The surface in question is a mostly helical patch, with neighbouring strand and loop residues, on a bacterial toxin of the type II toxin-antitoxin RelE/ParE family. The binder that covers it is a nanobody, a small single-domain antibody fragment that reaches its target through three loops, CDR1, CDR2 and CDR3.

Target sequence: MIKIIYTKQSLKHLQQIKEFISKNNPQNANNFLLKIKQQIELLVEFPQIGKVNLTMNHENIRDYVVQGYKIIYKINDNNILIIAVYKNTNFDESILSKYK
Starting nanobody sequence: QVQLQESGGGLVQAGGSLRLSCAASGRTSSINIMGWFRQAPGKEREFVAAILLREGLTKYVDSVKGRFTISRDNSKNTVYLEMNSLKPEDTAVYYCGAIPLFSGRRLSASSFDYWGQGTQVTVSS

Backbone model:
């Protein structure tokens, strides 16, 4: 069984998204975060739904855009690791090299 | 609310072909996945094939790979199952299903919120 595993960084990203949206509409923040998490669950059945990450250019490190956020993830033998969730311009992708 | 209507079933000789259709109506813009299950007499409903409507990615049970093709026409809110090289063991009621929100990690019957009434496929030897 393939598991979804979140890095500490990706959990921080999800919390920051929740806080950002909550400023304007707290009810929408929970629904929005739920929708992102549900779309991440598609990776279990469709791990290649995202495009190969251009920064790393490694077949198993991919980007999946959901609700305007980029999800960066790695496909491993027994899990899918969620590395980051962010708006397209605010994440330093150089740190991805440690996941090769 | 989503309604699903299957068509295209029938009787065919082994080695033959059939094309099943599943037309979706209602709040179809919220559907993420459509797929096919089948149920033979005295057996549980079995996953056959599924397609992500937006991305077009497909998944099949091993026993039908290379023989069955799932496809979509989003302009008609319709999904098709092209069934080739049919065998007597393919005989079943085929059900169309839909997932508006993906909540599970596997494509199992419990993950689908909406179902059609089924269409009979009978493959004679």
């Amino acid at each position: 069984m393939i598991k979804i595993i979140y890095t500490k960084q990706s959990l921080k990203h999800l919390q920051q998204i929740k806080e950002f949206i909550s400023k304007n509409n707290p009810q929408n923040a929970n629904n929005f975060l739920l929708k992102i998490k549900q779309q991440i669950e598609l990776l279990v059945e469709f791990p290649q739904i995202g495009k190969v990450n251009l920064t790393m250019n490694h077949e198993n490190i991919r980007d999946y855009v959901v609700q305007g956020y980029k999800i960066i993830y790695k496909i491993n033998d027994n899990n899918i690791l969620i590395i980051a969730v962010y708006k397209n311009t605010n994440f330093d992708e150089s740190i991805l090299s440690k996941y090769k | 609310q989503v309604q699903l209507q299957e068509s295209g079933g029938g009787l065919v000789q082994a080695g033959g072909s059939l094309r099943l259709s599943c037309a979706a109506s209602g709040r179809t813009s919220s559907i993420n996945i459509m797929g096919w299950f089948r149920q033979a007499p005295g057996k549980e409903r079995e996953f056959v094939a599924a397609i992500l409507l937006r991305e077009g990615l497909t998944k099949y049970v091993d026993s039908v790979k290379g023989r069955f093709t799932i496809s979509r026409d989003n302009s008609k809110n319709t999904v098709y199952l092209e069934m080739n090289s049919l065998k007597p063991e393919d005989t079943a009621v085929y059900y169309c299903g839909a997932i508006p929100l993906f909540s599970g990690r596997r494509l199992s019957a419990s993950s689908f919120d909406y179902w059609g009434q089924g269409t009979q496929v009978t493959v004679s030897s």

Residues are numbered sequentially along each chain, not by an antibody scheme. Every structure and outcome here is computed by a prediction model; none has been tested at the bench.

The target's helices contribute Lys35, Gln38, Gln39, Glu41, Leu42 and Glu45 to the patch. Phe46 and Ile49 form a greasy spot in the loops, near Tyr64 on a strand. In the starting model, the binder's CDR2 residues Leu52 and Leu57 cover Phe46 and Ile49. Its Glu55 sits against Ile49 and hydrogen-bonds to Tyr64, and its Lys59 forms a salt bridge with Glu45 and a hydrogen bond to that residue's backbone. From CDR3, Leu107 rests on Glu45 and Phe46, and its backbone hydrogen-bonds to Glu45. This is the first working design.

Q: Take leucine 52 to tyrosine in CDR2 together with arginine 106 to lysine in CDR3. How does this variant compare with the working design?
A: It ranks far worse in the predictions, so the working design stands. Leu52 covers the target's Phe46 and Ile49, while Arg106 only grazes Met1 and Glu45. The model settles on no reliable position for the variant, so its new contacts can't be read. Tyrosine's extra bulk and polar hydroxyl may suit the greasy spot less well than leucine.

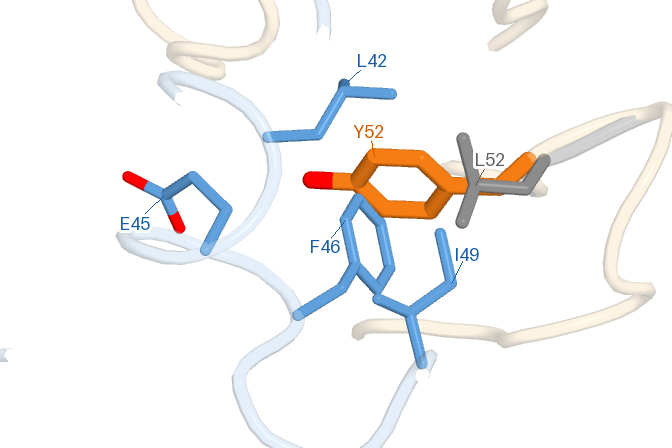
Leucine 52 to tyrosine, laid onto the earlier design's pose, near the target's Leu42, Glu45, Phe46 and Ile49; the old side chain is gray, the new one orange and the target's residues blue. Only one of the repeated predictions is pictured each time, with dashes for its possible hydrogen bonds; some don't hold up in repeat predictions, and the text doesn't count them.

Q: Three CDR3 edits come together: phenylalanine 102 to alanine, glycine 104 to tyrosine and arginine 105 to tryptophan. What happens?
A: The variant is a poorer predicted binder and is set aside. The original residues make only light contact, with the target's Gln38, Glu41 and Glu45 respectively, and the new arrangement is too uncertain to interpret. Losing the large aromatic side chain at 102 is one plausible cost, but the three edits can't be separated.

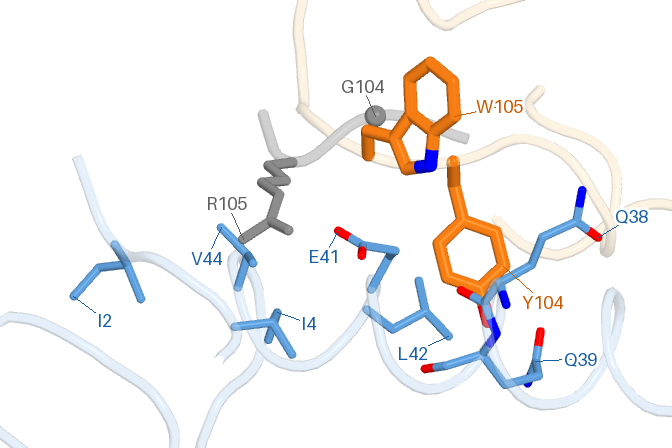
Arginine 105 to tryptophan and glycine 104 to tyrosine, laid onto the earlier design's pose, near the target's Gln38, Gln39, Glu41 and Leu42.

Q: Now asparagine 32 to aspartate in CDR1, with leucine 52 to asparagine in CDR2. Better or worse?
A: A large predicted loss, and neither edit is kept. Asn32 lightly touches the target's Gln39; Leu52 has the greasy contacts with Phe46 and Ile49. No dependable pose emerges for the variant. The likeliest problem is a polar asparagine where an oily side chain had faced oily residues.

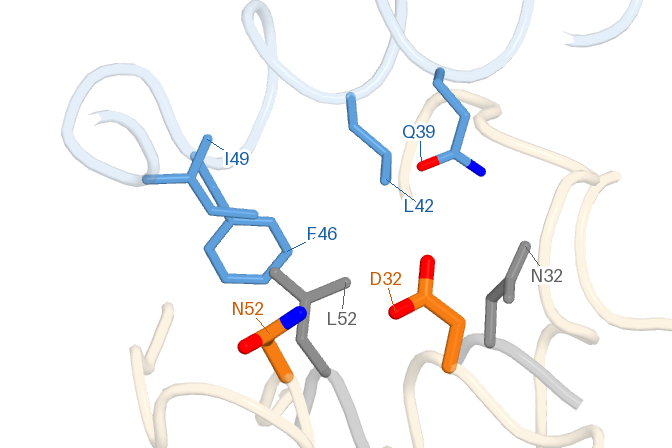
Asparagine 32 to aspartate and leucine 52 to asparagine, near the target's Gln39, Leu42, Phe46 and Ile49.

Q: What if residue 52 stays hydrophobic but grows, leucine 52 to tryptophan, alongside arginine 105 to valine?
A: The variant is predicted to bind worse, and the working design is unchanged. Leu52 gives up its place against the target's Phe46 and Ile49, and Arg105 its slight contact with Glu45; what replaces them is unclear in the model. Tryptophan is oily but much larger than leucine, so size may matter here as well as greasiness.

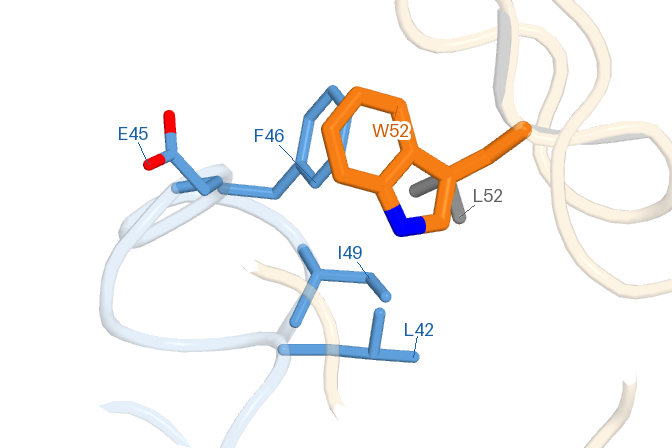
Leucine 52 to tryptophan, laid onto the earlier design's pose, near the target's Leu42, Glu45, Phe46 and Ile49.

Q: Leucine 57 to proline in CDR2 and leucine 107 to phenylalanine in CDR3 are made together. What is the result?
A: The modelled interface deteriorates, and both edits are dropped. Both leucines touch the target's Phe46; Leu57 also covers Ile49, and Leu107 also meets Glu45. The variant's own placement is unresolved. Proline is smaller and more rigid than leucine, which may cost cover at 57, though this pair alone can't assign the blame.

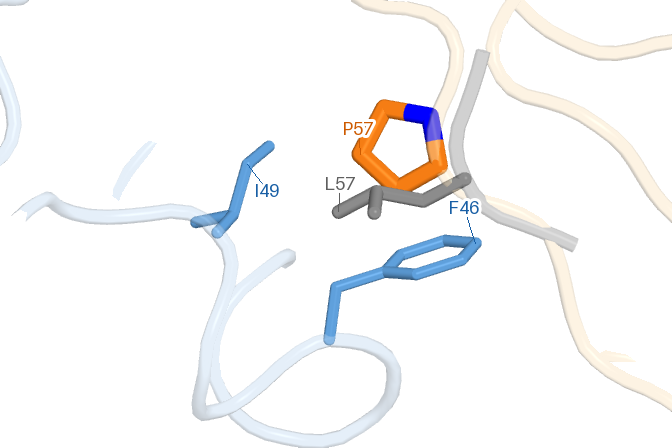
Leucine 57 to proline, near the target's Phe46 and Ile49.

Q: Consider two conservative edits, isoleucine 33 to leucine in CDR1 and phenylalanine 102 to tyrosine in CDR3. Do they help?
A: No; the variant ranks worse in the predictions and isn't carried forward. Ile33 brushes the target's Leu42 and Phe46, and Phe102 brushes Gln38. With such slight starting contacts and no trustworthy pose afterwards, the contacts don't explain the loss.

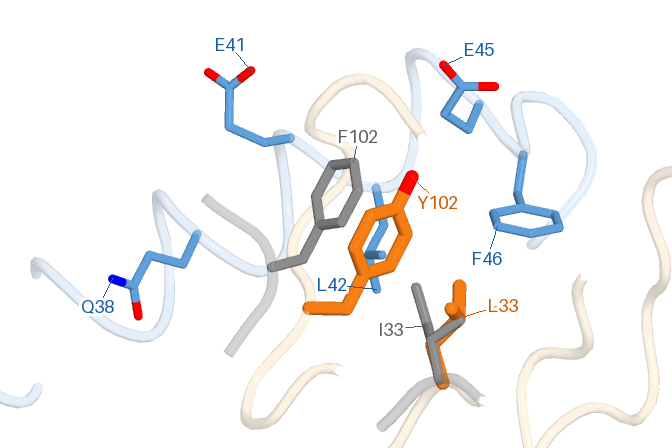
Phenylalanine 102 to tyrosine and isoleucine 33 to leucine, laid onto the earlier design's pose, near the target's Gln38, Glu41, Leu42, Glu45 and Phe46.

Q: Leucine 107 to phenylalanine returns, this time with leucine 101 to alanine. Where does the variant land?
A: Roughly level with the working design in predicted rank, which is no reason to replace it. Phe107 still covers the target's Glu45 and Phe46 but loses the backbone hydrogen bond to Glu45. Ala101 gains a faint touch on Gln38, and the binder's Phe102 now leans on Glu45. The gains may offset the lost bond.

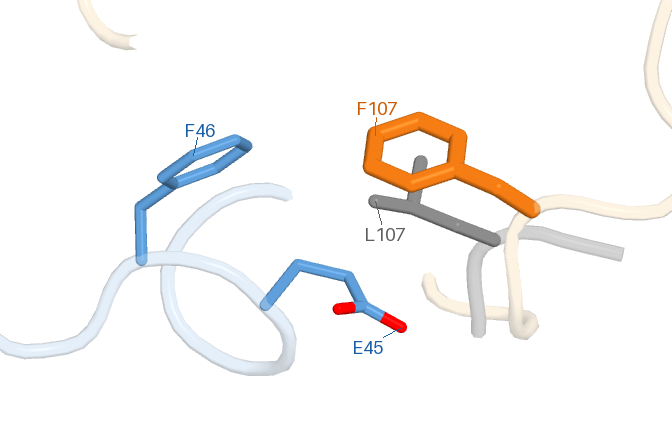
Leucine 107 to phenylalanine, near the target's Glu45 and Phe46.

Q: Glycine 104 to phenylalanine and serine 108 to arginine are introduced in CDR3. What does the model say?
A: A predicted gain, and both edits enter the working design. Gly104 had only grazed the target's Glu41; Phe104 lies against Glu41, Leu42 and Glu45. Arg108 adds a slight touch on Met1. Nearby, the binder's Phe102 reaches Gln67 and its Arg106 forms a salt bridge with Glu41. A large aromatic side chain in place of none probably helps, but the pair shares the credit.

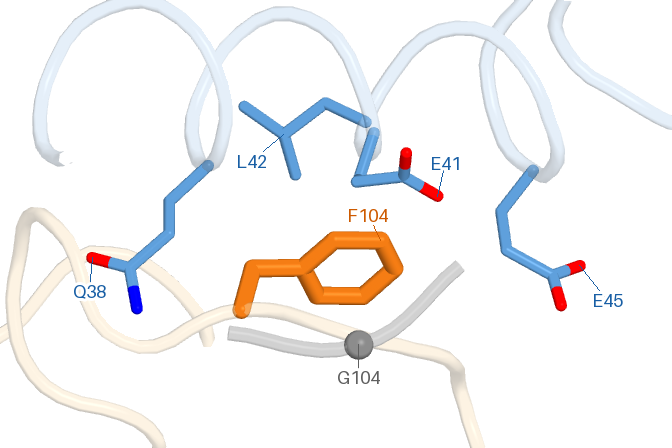
Glycine 104 to phenylalanine, with the old binder laid onto the new pose, near the target's Gln38, Glu41, Leu42 and Glu45.

Q: With those edits in place, CDR3 takes phenylalanine 102 to leucine, serine 103 to tyrosine and arginine 106 to lysine. What follows?
A: The variant is predicted to bind far worse, and none of the three is kept. Phe102 had covered the target's Lys35, Gln39 and Gln67, while Arg106 paired with Glu41 and touched Met1 and Val44. Ser103 made only light contact with Gln38. The new pose can't be trusted. Lysine keeps the positive charge, so losing the aromatic ring at 102 is a reasonable suspect, though not an isolated one.

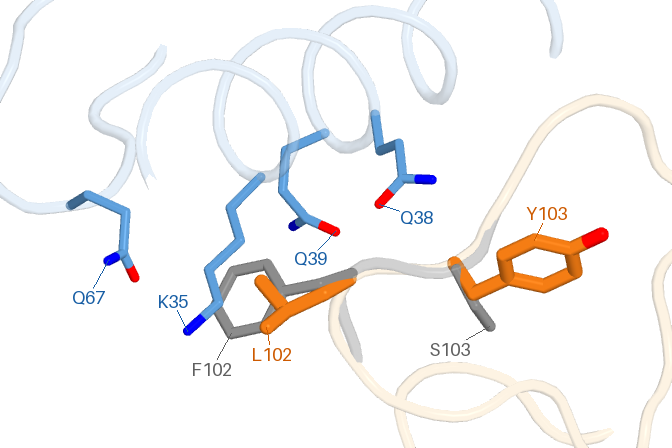
Phenylalanine 102 to leucine and serine 103 to tyrosine, laid onto the earlier design's pose, near the target's Lys35, Gln38, Gln39 and Gln67.

Q: Next, lysine 59 to asparagine in CDR2 and phenylalanine 102 to tyrosine in CDR3. Which way does the ranking move?
A: Hardly at all: the predicted rank is about the same, and the working design stays. Asn59 gives up the salt bridge with the target's Glu45 but hydrogen-bonds to that residue and its backbone, and still touches Phe46. Tyr102 keeps to Lys35 and Gln39 and hydrogen-bonds to Gln67. Polar contacts at 59 and an aromatic ring at 102 both survive, which may be why little changes.

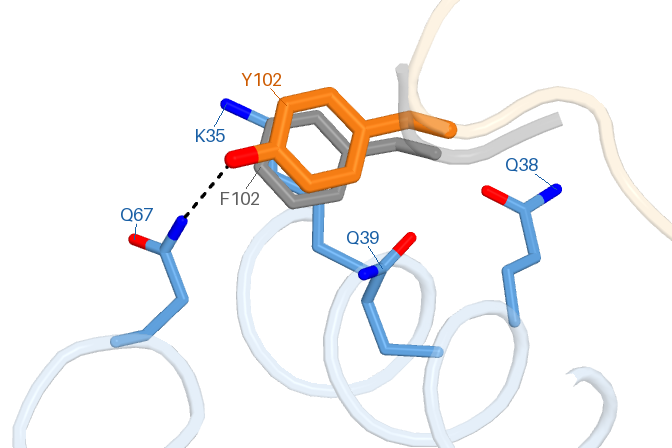
Phenylalanine 102 to tyrosine, near the target's Lys35, Gln38, Gln39 and Gln67.

Q: Two CDR2 edits arrive together, leucine 52 to alanine and lysine 59 to isoleucine. What is their effect?
A: The modelled interface deteriorates sharply, and the variant is discarded. Leu52 had rested on the target's Phe46 and Ile49, and Lys59 had touched Phe46 and paired with Glu45. No firm pose replaces this. Alanine is smaller than leucine, and isoleucine can't form a salt bridge, so either edit could be costly.

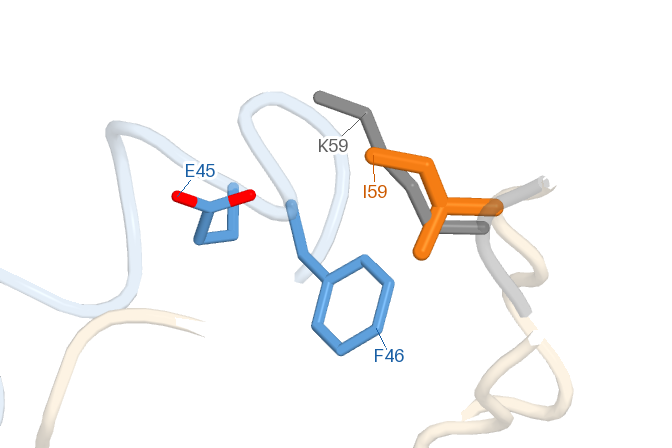
Lysine 59 to isoleucine, near the target's Glu45 and Phe46.

Q: Leucine 52 to isoleucine is a gentle change of shape; phenylalanine 102 to leucine accompanies it. How does the pair do?
A: It is a poorer predicted binder, so the earlier residues remain. Ile52 covers the same target residues as before, Phe46 and Ile49. Leu102 keeps Lys35 and Gln39 and gains a backbone hydrogen bond to Gln38, but loses Gln67. The smaller, non-aromatic side chain at 102 may account for some of the loss.

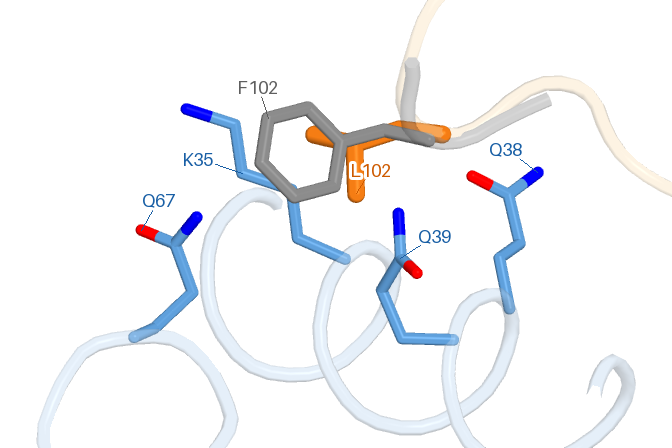
Phenylalanine 102 to leucine, near the target's Lys35, Gln38, Gln39 and Gln67.

Q: Isoleucine 33 to leucine in CDR1 reappears, now with leucine 101 to tyrosine in CDR3. Does the combination pay off?
A: Yes, the variant ranks better in the predictions, and both edits are carried forward. Leu33 settles against the target's Phe46, where Ile33 had made only slight contact, and Tyr101 grazes Gln39. Against that, the binder's Arg106 loses its salt bridge with Glu41 and its contact with Val44. Firmer greasy contact at 33 may help, but the two edits aren't separated.

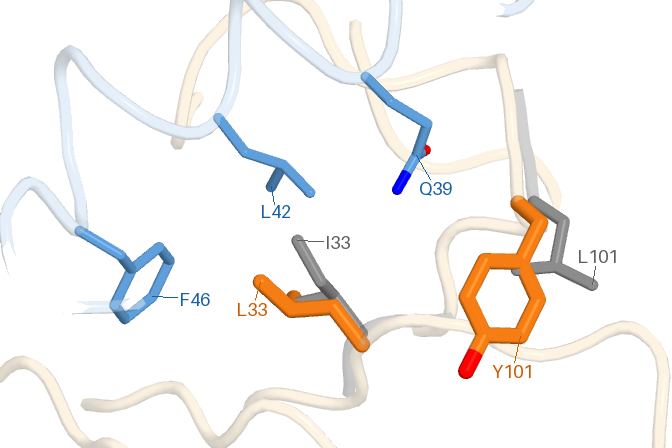
Isoleucine 33 to leucine and leucine 101 to tyrosine, near the target's Gln39, Leu42 and Phe46.

Q: Three edits span the loops: asparagine 32 to glutamine, threonine 58 to methionine and phenylalanine 102 to threonine. What is the outcome?
A: A predicted loss, leaving the working design as it was. Phe102 had covered the target's Lys35, Gln39 and Gln67, with a backbone hydrogen bond to Gln39; Thr102 merely skims Lys35 and Gln38. Gln32 gains a hydrogen bond to Gln39, Met58 touches Phe46 as lightly as threonine did, and Arg106 regains its salt bridge with Glu41. The small side chain at 102 probably outweighs these gains.

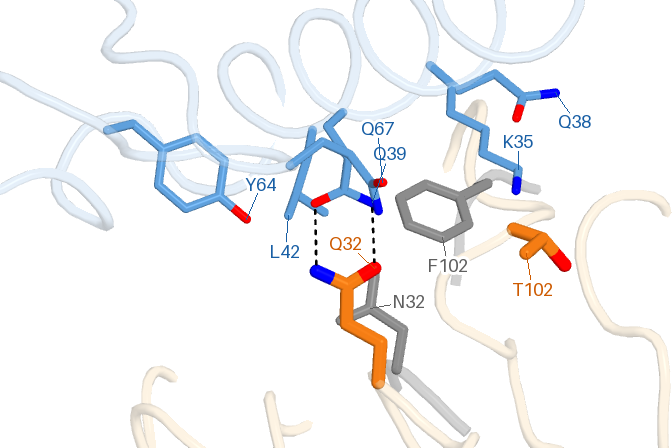
Phenylalanine 102 to threonine and asparagine 32 to glutamine, near the target's Lys35, Gln38, Gln39, Leu42 and Gln67.

Q: Tyrosine 101 to histidine and phenylalanine 102 to glutamine sit side by side in CDR3. How do they fare?
A: Far worse in predicted rank, and neither is adopted. His101 loses the faint touch on the target's Gln39. Gln102 keeps only slight contact with Lys35 and Gln38. Arg106 again pairs with Glu41, yet this doesn't rescue the variant. Exchanging an aromatic ring for a polar chain at 102 is the likelier cost.

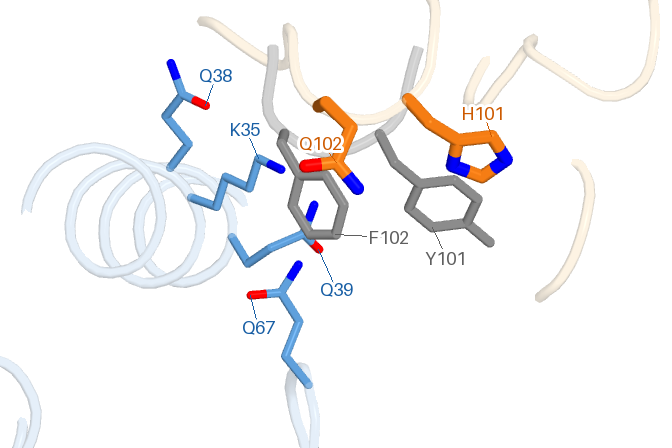
Phenylalanine 102 to glutamine and tyrosine 101 to histidine, near the target's Lys35, Gln38, Gln39 and Gln67.

Q: Suppose phenylalanine 102 becomes the larger aromatic tryptophan while phenylalanine 104 becomes isoleucine. What then?
A: A large predicted loss; both phenylalanines stay. Trp102 still covers the target's Lys35 and Gln67 but no longer Gln39. Ile104 keeps Leu42 and gives up Glu41 and Glu45. Isoleucine is smaller and has no ring, which fits the shrunken contact at 104, though tryptophan's size may also count.

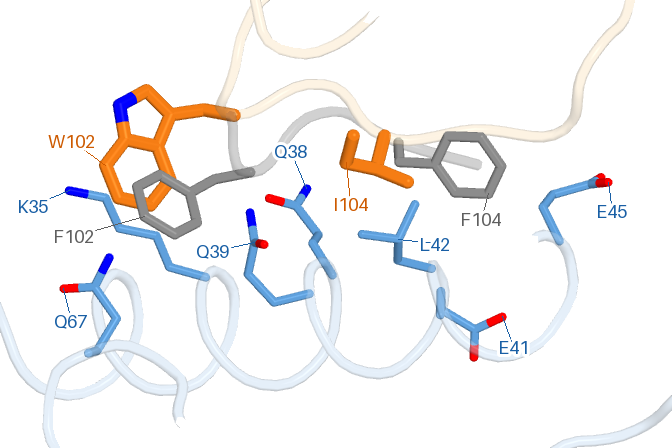
Phenylalanine 102 to tryptophan and phenylalanine 104 to isoleucine, near the target's Lys35, Gln39, Glu41, Leu42, Glu45 and Gln67.

Q: Threonine 58 to tryptophan in CDR2 is paired with phenylalanine 102 to serine in CDR3. What does this do?
A: The variant is predicted to bind far worse and goes no further. Despite its size, Trp58 touches the target's Phe46 no more than threonine did. Ser102 keeps Lys35 but loses Gln39 and Gln67, as expected of so small a side chain. Arg106's salt bridge with Glu41 returns without compensating.

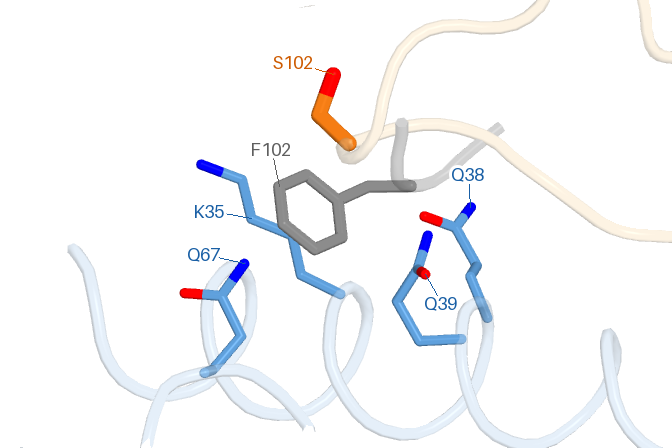
Phenylalanine 102 to serine, near the target's Lys35, Gln38, Gln39 and Gln67.

Q: Leucine 52 to isoleucine is made again, with threonine 58 to proline beside it in CDR2. Any improvement?
A: None; it ranks worse in the predictions, and the working design holds. Ile52 still covers the target's Phe46 and Ile49, Pro58 still grazes Phe46, and the binder's Leu107 even gains contact with Phe46. These contacts don't explain the loss.

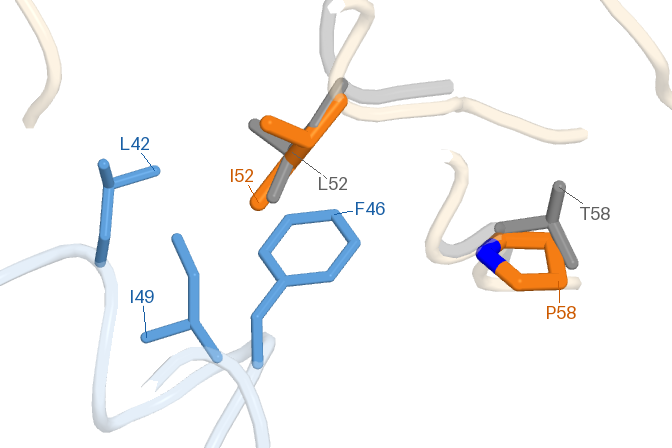
Leucine 52 to isoleucine and threonine 58 to proline, near the target's Leu42, Phe46 and Ile49.

Q: Last come serine 29 to phenylalanine in CDR1, with arginine 106 to glycine and serine 111 to glycine in CDR3. What do they bring?
A: A predicted gain, and all three join the working design. None of these positions holds steady contact with the target before or after, and Lys59 even loses its hydrogen bond to the backbone of the target's Glu45. The contacts don't account for the improvement, and the edits can't be told apart.

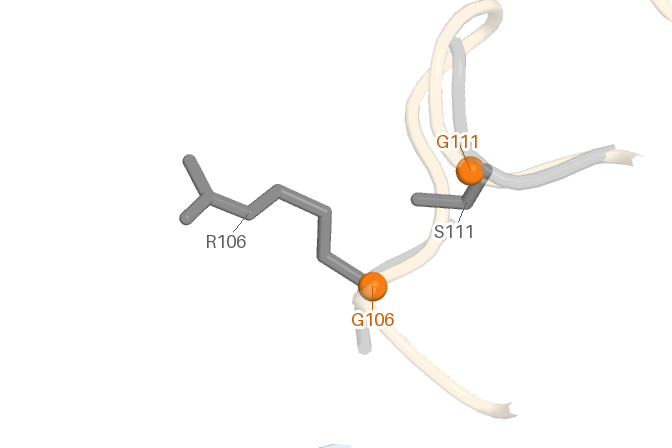
Arginine 106 to glycine and serine 111 to glycine, with no target residue close enough to be drawn.

This last variant is the best overall, predicted to bind far better than the starting nanobody, though the model is only moderately confident in its interface.

Final nanobody sequence: QVQLQESGGGLVQAGGSLRLSCAASGRTFSINLMGWFRQAPGKEREFVAAILLREGLTKYVDSVKGRFTISRDNSKNTVYLEMNSLKPEDTAVYYCGAIPYFSFRGLRASGFDYWGQGTQVTVSS

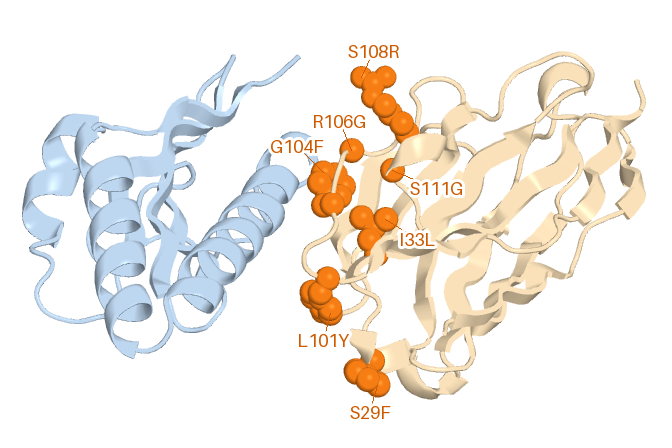
The whole final complex, with the target pale blue, the binder pale orange and the side chains that differ from the start shown as orange spheres.

Q: What, then, does this target want from a binder?
A: The predictions favor an oily CDR2 over the target's Phe46 and Ile49. Leucine at 52 is the safest choice: tyrosine, asparagine, tryptophan, alanine and isoleucine all appear in losing variants, though always with a partner edit. Leucine at 57 also belongs there; proline was tried once, in a losing pair. Leucine at 33 adds cover on Phe46 in the final design, but the same edit also sat in an earlier losing pair.

Around the target's Glu45, a polar side chain at 59 is favored. Lysine supplies a salt bridge, asparagine seems tolerable, and isoleucine appears only in a heavy loss.

In CDR3, phenylalanine at 102 suits Lys35, Gln39 and Gln67. Small, polar or non-aromatic replacements all fall in losing variants, as does tryptophan; tyrosine's record is mixed. Phenylalanine at 104 is favored over the target's Glu41, Leu42 and Glu45, with isoleucine looking like a poor substitute. Arginine 106's salt bridge with Glu41 seems dispensable, since it returns in several losing variants and is absent from the final design. Because every variant combined edits, these remain preferences to test one at a time.